User: What surface of the target does this minibinder cover? The target is a calcium-binding protein from Cyanophyceae.

Target: MSRIHGTPKDDYIEATEGDDVIFGYAGDDTLVGKEGNDIIHGGLGNDLIHGGEGEDTLFGEDGDDCLLGGEKRDRLFGGDGDDTLIGGKDSDRLFGGRGNDIYVYSPGDGFDTIEDESGTDILRLKHILSNEVSVDFAIGGWLCVSYRDQPIVKMRGVEFIHTEDGCFTVAQWLKR

Starting binder: DEEEENREFEERLKQMHENMEKVVEILKEDNIKNVDIVREWYKKRVVKARAKVRERIREYRRRQ

Structure prediction before any mutation:
């Protein structure tokens, strides 16, 4: 396990193939974990973070960040700002935080859990049509989103679900 | 000054673009479906950055 430190400027950092911890600090950084179970802190600024392979934990922190988990079970924390979170393959846990966040799901991404704190937030279902999607109430105030009758997302605190062919509020989805 | 700020900004954009393209190349090998999302996000970042530079230039001109 190594610890890798950026600077207050815009950095490009690729970690090793082992388990690493990356600190971007200030600046608009581009941080890549590669293989291993990595922990990546974007810091201040608008950061692009790619976890890679392995079970990664990504913190965007402040700023408008783009977080890609990659393969295996990842945990993504957007933080403050308008963030874009892409869990990738396998079951991921996504936390947008404050601000107007976008969660991106594609077929084959497994079953994801999304918790958002505040703002106007969107679940974007790529390559999925509205007539293939259903939304139901689940236990504990959660919503369950299903694609072709298979659960794909359990979420709370998200206001919109967008498909390839439509943009609707959760309320509109629940009435379908 | 205005000319130096614009030059520094364009050098920064060149470097940021090159860094983003490195991630795009990784995605083309592993997760090509996410390339368009990263490019979309990056375009928004550039638009915001340019707007900030324009506002600094307007402030400079007002103080002249």
């Amino acid at each position: 396990m190594s610890r890798i430190h950026g600077t207050p400027k815009d950095d490009y950092i690729e970690a090793t193939e082992g388990d690493d911890v990356i600190f971007g600090y200030a600046g608009d950084d581009t941080l890549v974990g590669k293989e291993g179970n990595d922990i990546i802190h974007g810091g201040l600024g608008n950061d692009l973070i790619h976890g890679g392979e392995g079970e990664d934990t990504l913190f965007g922190e402040d700023g408008d960040d783009c977080l890609l988990g990659g393969e295996k079970r990842d945990r993504l924390f957007g933080g403050d700002g308008d963030d874009t979170l892409i869990g990738g393959k396998d079951s991921d846990r996504l936390f947008g935080g404050r601000g107007n966040d976008i969660y991106v799901y594609s077929p084959g991404d497994g079953f994801d859990t999304i918790e958002d704190e505040s703002g106007t937030d969107i679940l974007r279902l790529k390559h999925i049509l509205s007539n293939e999607v259903s939304v139901d109430f689940a236990i504990g105030g959660w919503l369950c989103v299903s694609y072709r009758d298979q659960p794909i997302v359990k979420m709370r605190g998200v206001e919109f679900i967008h498909t390839e062919d439509g943009c609707f509020t959760v309320a509109q989805w629940l009435k379908r | 000054d205005e000319e130096e700020e614009n030059r520094e900004f364009e050098e920064r954009l060149k470097q940021m673009h090159e860094n983003m393209e490195k991630v795009v190349e990784i995605l083309k090998e592993d997760n090509i479906k996410n390339v368009d999302i990263v490019r979309e996000w990056y375009k928004k970042r550039v638009v915001k950055a340019r707007a900030k530079v324009r506002e600094r230039i307007r402030e400079y001109r007002r103080r002249q």

Model: The binder's two helices and connecting loop lie across a sheet of strands. Target L48, L68, I86 and V104 form a hydrophobic patch, flanked by acidic D10, D28 and D64 and basic R124 and K126. All structures and outcomes here are computed predictions, not measurements.

User: Binder L27 rests against target H50 and L68. Sort L27I into one of three bins: stronger binder, weaker binder, or no change.

Model: No predicted change. Isoleucine reaches both residues, so a similarly sized aliphatic side chain seems to serve equally well. The start remains the running best.

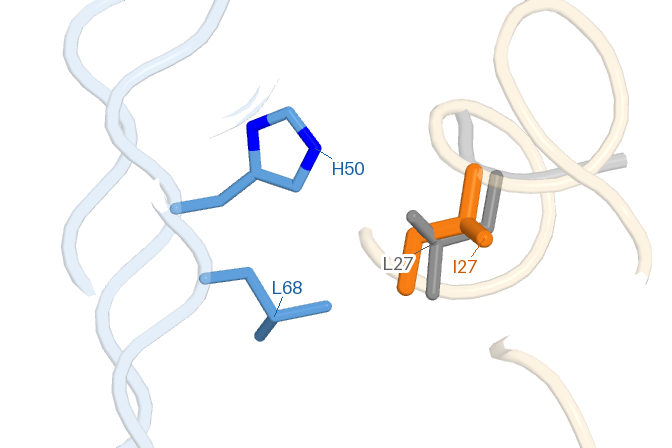
L27I beside target H50 and L68, with the old side chain gray, the new one orange and target residues blue. The close-ups each come from a single predicted structure, whose polar contacts are dashed; the discussion ignores those that don't recur across predictions.

User: Suppose L27F were introduced at that same spot. What would happen to binding?

Model: It is predicted to weaken. Phenylalanine keeps target H50 but loses L68, perhaps because the rigid ring fits poorly between them. Leucine stays.

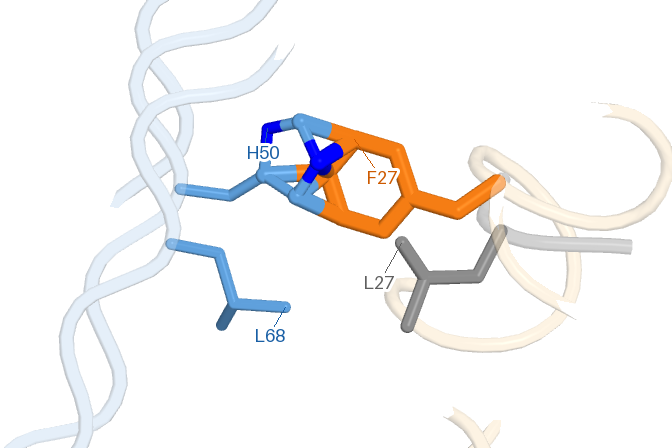
L27F with target H50 and L68.

User: In the binder's loop, K33 makes a backbone hydrogen bond to target K126. I'm deciding whether to order K33D. Does it bind better or worse than the running best?

Model: Better, by prediction, and K33D is carried forward. Aspartate keeps that bond and adds one to target H127. Elsewhere, binder M16, M20 and W41 gain contacts with target D10, L48 and the D64 backbone, respectively. Removing a positive charge beside target K126 plausibly helps.

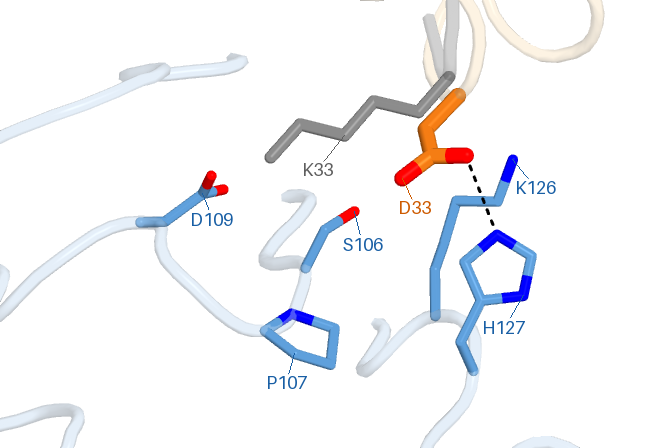
K33D with target S106, K126 and H127.

User: Binder V38 touches target L48 and L68, and binder R45 hydrogen-bonds to target N46's backbone. Does V38K/R45A do anything to binding at all?

Model: Yes, predicted binding falls sharply, and the mutant is dropped. It cannot be placed reliably on the target, so its contacts are unknown. Burying lysine in the hydrophobic patch is a likely cause, though the two mutations' effects cannot be separated.

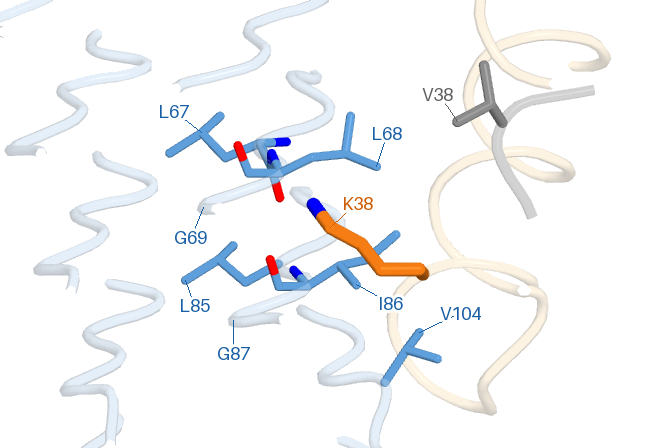
V38K overlaid on the earlier design's pose, near target L68, I86 and V104.

User: Binder N34, in the loop, sits against target I86. What happens to binding in the N34A mutant?

Model: It is expected to go up, so N34A joins K33D. Alanine still touches target I86, while binder D33 gains a hydrogen bond to target S106 and a salt bridge to target K126. A small nonpolar group may suit the patch and let the loop settle.

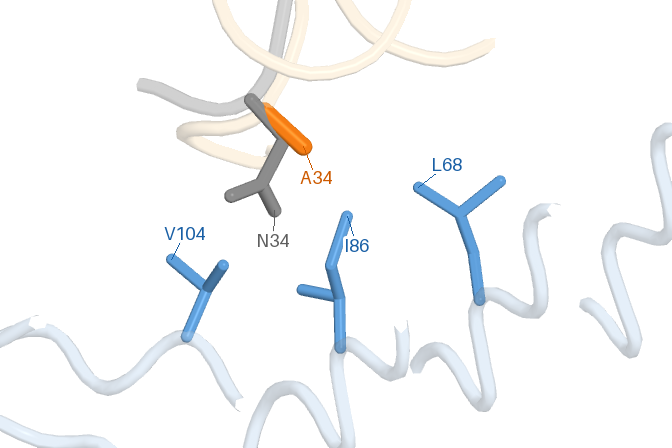
N34A with target L68, I86 and V104.

User: Binder E40 forms a salt bridge with target R124. Should I prioritize E40Q?

Model: No particular reason; computed binding is about the same. Glutamine hydrogen-bonds to that arginine, suggesting the charge is dispensable. E40 stays.

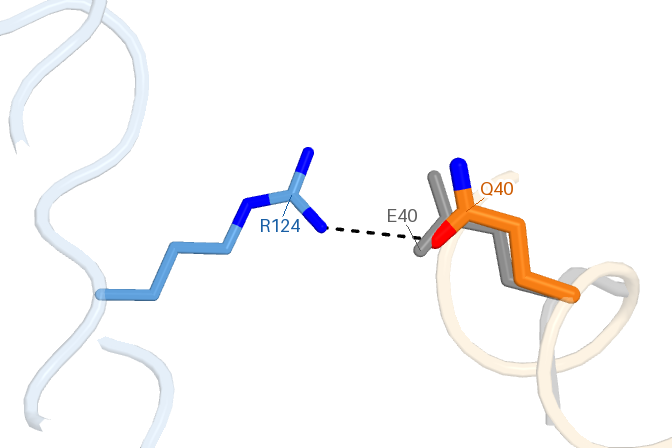
E40Q with target R124.

User: Binder D33 bonds with target S106, K126 and H127, and binder K48 pairs with target D64. Is D33P/K48E stronger, weaker or unchanged?

Model: Essentially unchanged in the prediction, and neither mutation is kept. Proline retains only the backbone bond to target K126, glutamate puts like charge near target D64, and binder M16 loses target D10. The contacts don't explain why this costs so little.

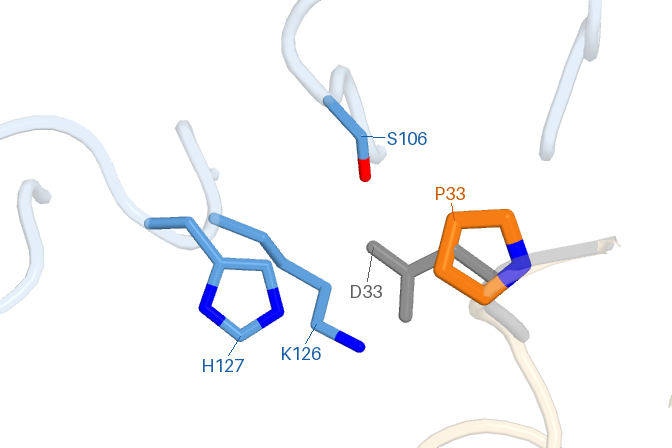
D33P with target S106, K126 and H127.

User: Binder N6, early in the first helix, has no lasting contact with the target. What would N6H do?

Model: Little at all to predicted binding, so N6 stays. Histidine also finds no steady partner, which probably explains the result despite small contact shifts elsewhere.

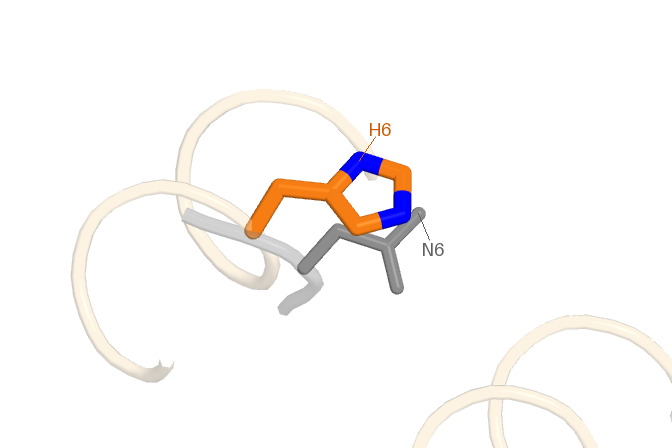
N6H on the binder.

User: Binder N19 lies against target Y12 and T30, while binder E40 pairs with target R124. If I order N19D/E40R, should I expect better or worse binding?

Model: Worse; modelled binding drops, and the pair is set aside. Aspartate loses target T30, and the new arginine faces target R124. Binder R12, M16 and M20 also lose contacts. Charge repulsion and a loosened first helix could both contribute, but neither mutation is isolated.

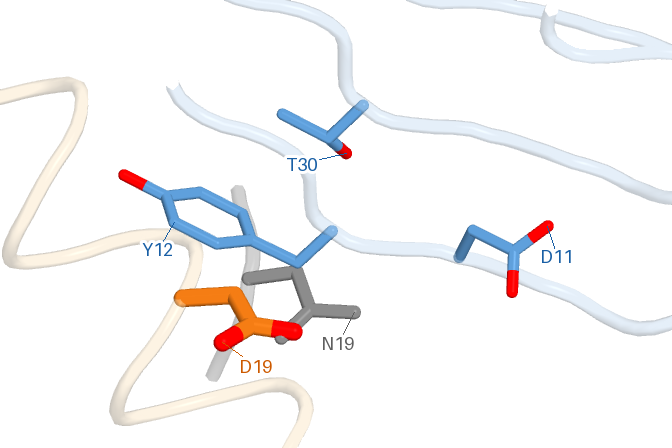
N19D with target D11, Y12 and T30.

User: Does N19H, at that same position against target Y12 and T30, do anything?

Model: Not really, it's predicted to be neutral and is not kept. Histidine preserves both contacts, which seems sufficient, and binder R45 regains its bond to target N46's backbone.

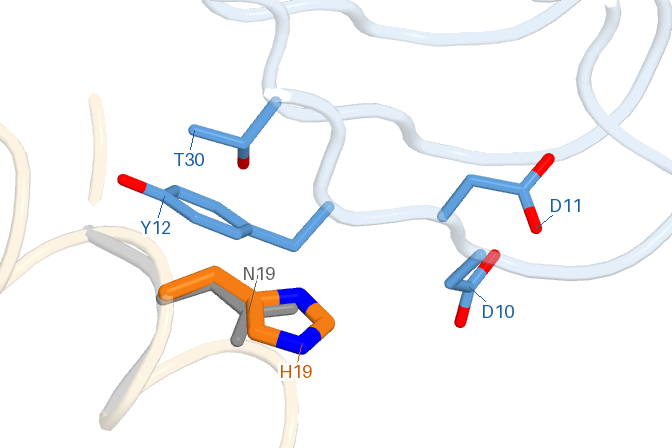
N19H with target D10, D11, Y12 and T30.

User: What happens when E40Y replaces the binder's salt-bridge partner for target R124?

Model: Predicted binding stays put, as does the running best. Tyrosine makes no lasting target contact, so the bridge appears to contribute little.

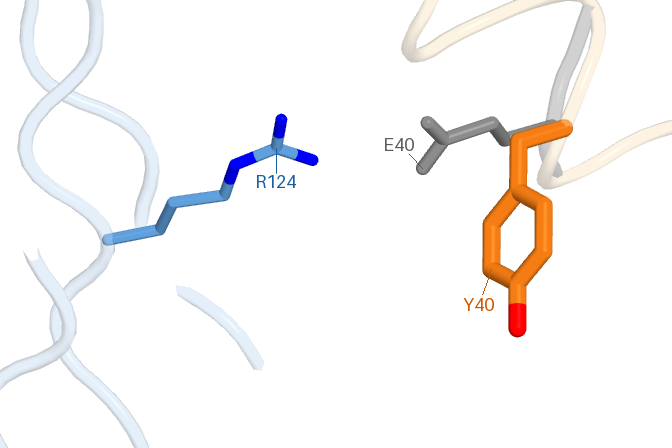
E40Y with target R124.

User: Binder R12 forms salt bridges with target D10 and D28. Does R12S deserve priority?

Model: Not especially; computed binding holds level, and R12 stays. Serine loses both bridges, while binder I26 shifts from target V32 to H50. These charge pairs may be worth little because water competes for them.

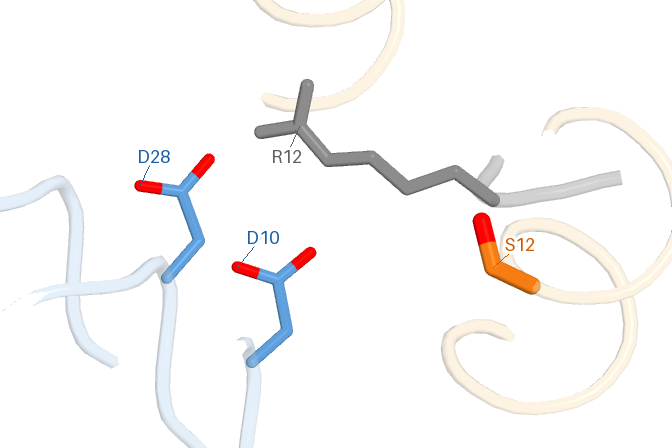
R12S with target D10 and D28.

User: Binder M16 touches target D10 and D28. Binder R45 touches target N46 and bridges to target D64. Which bin does M16N/R45M belong in: stronger, weaker or no change?

Model: Stronger, as predicted binding goes, and it becomes the running best. Asparagine hydrogen-bonds to target D10, while methionine lies against target N46 and D64 without the bridge. Binder D30 gains a backbone hydrogen bond to target K89. An amide plausibly suits the acidic edge, and packing may suffice at binder position 45, but the credit belongs to the pair.

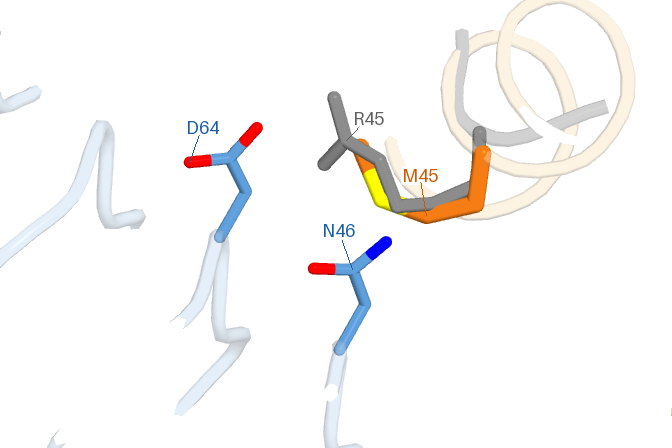
R45M with target N46 and D64.

User: Binder E5 and Y42, one on each helix, lack steady target contacts. Suppose E5M/Y42F were introduced. What would follow?

Model: Little change in modelled binding, so the pair is not kept. Neither replacement engages the target, so the extra hydrophobicity probably goes unused.

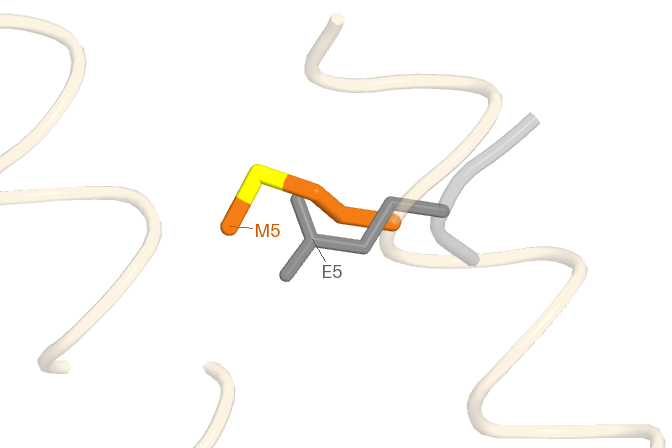
E5M in the E5M/Y42F mutant.

User: Would Y42F alone, at that noncontacting position, bind better or worse than the running best?

Model: Neither, it's predicted to be about the same. The ring still has no steady target partner, and the hydroxyl seems unimportant. Y42 stays.

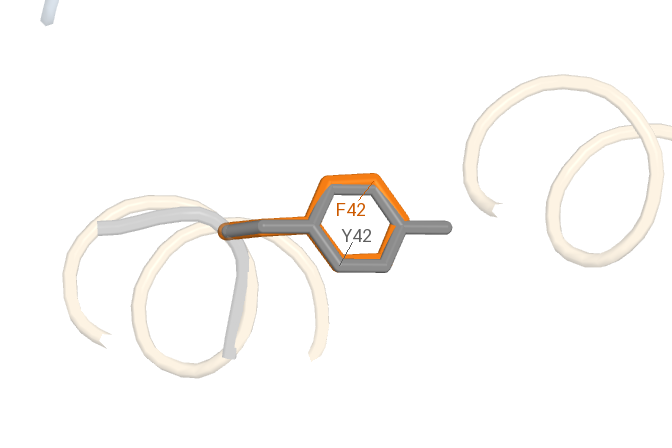
Y42F on the binder.

User: And does E5M alone, also outside the interface, do anything?

Model: Not really, it's computed as neutral, and E5 stays. Methionine makes no lasting contact. With each mutation neutral alone, the double mutant is unlikely to hide opposing effects.

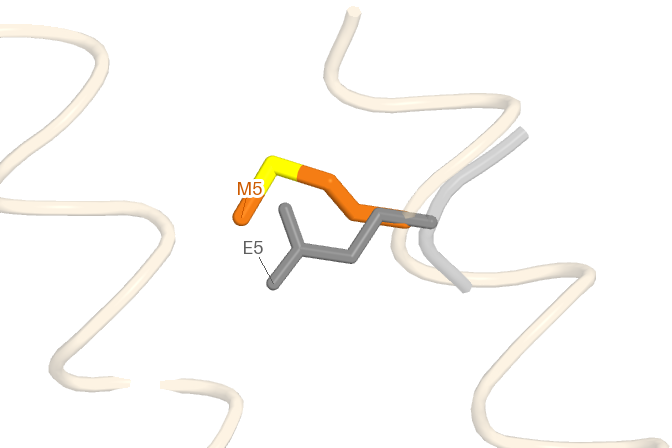
E5M on the binder.

User: Binder R12 now touches target D10 and forms a salt bridge with it. What happens in R12K?

Model: Binding is expected to stay put, and R12 is retained. Lysine touches target D10 without the bridge, and binder D30 loses its bond to target K89. As with serine, the position appears tolerant.

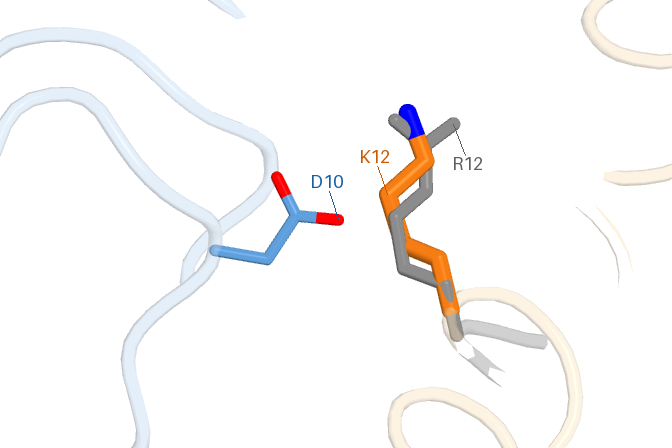
R12K with target D10.

User: Which design is best overall, and what does this target want from a binder?

Model: The best is M16N/K33D/N34A/R45M, predicted to bind far better than the start, with a confidently modelled interface.

Its sequence: DEEEENREFEERLKQNHENMEKVVEILKEDNIDAVDIVREWYKKMVVKARAKVRERIREYRRRQ

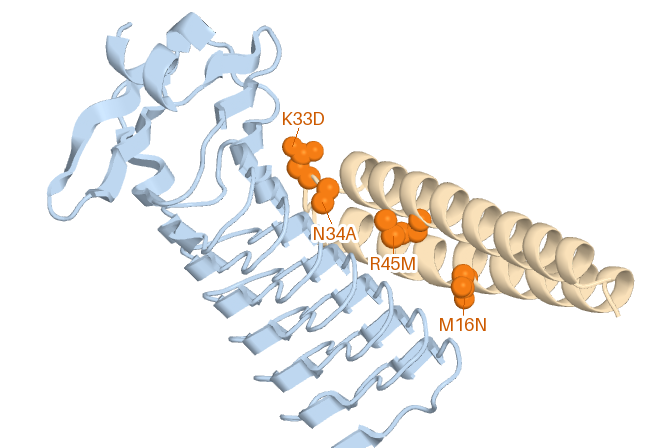
The whole complex, with the target pale blue, the binder pale orange and side chains that differ from the start as orange spheres.

The predictions favor nonpolar cover for the central patch. Binder M20, V23, L27 and V38 cover target L48 and L68, while binder A34 and I37 meet target I86. Binder W41 spreads over target N46, D47, L48, D65 and C66, though its importance is inferred from contacts alone. At binder position 27, leucine or isoleucine fares better than phenylalanine.

In the binder's loop, they favor a small alanine at 34 and aspartate over lysine at 33, beside target K126, although proline there is tolerated alongside K48E. They also favor polar N16 together with nonpolar M45, and asparagine or histidine at 19. Binder positions 5, 6, 12 and 42 tolerate the replacements tried, and position 40 can give up its salt bridge.

The combinations to avoid are N19D/E40R, which sets like charges together, and above all V38K/R45A, which puts a charge at a position facing the hydrophobic patch while shortening a contacting side chain.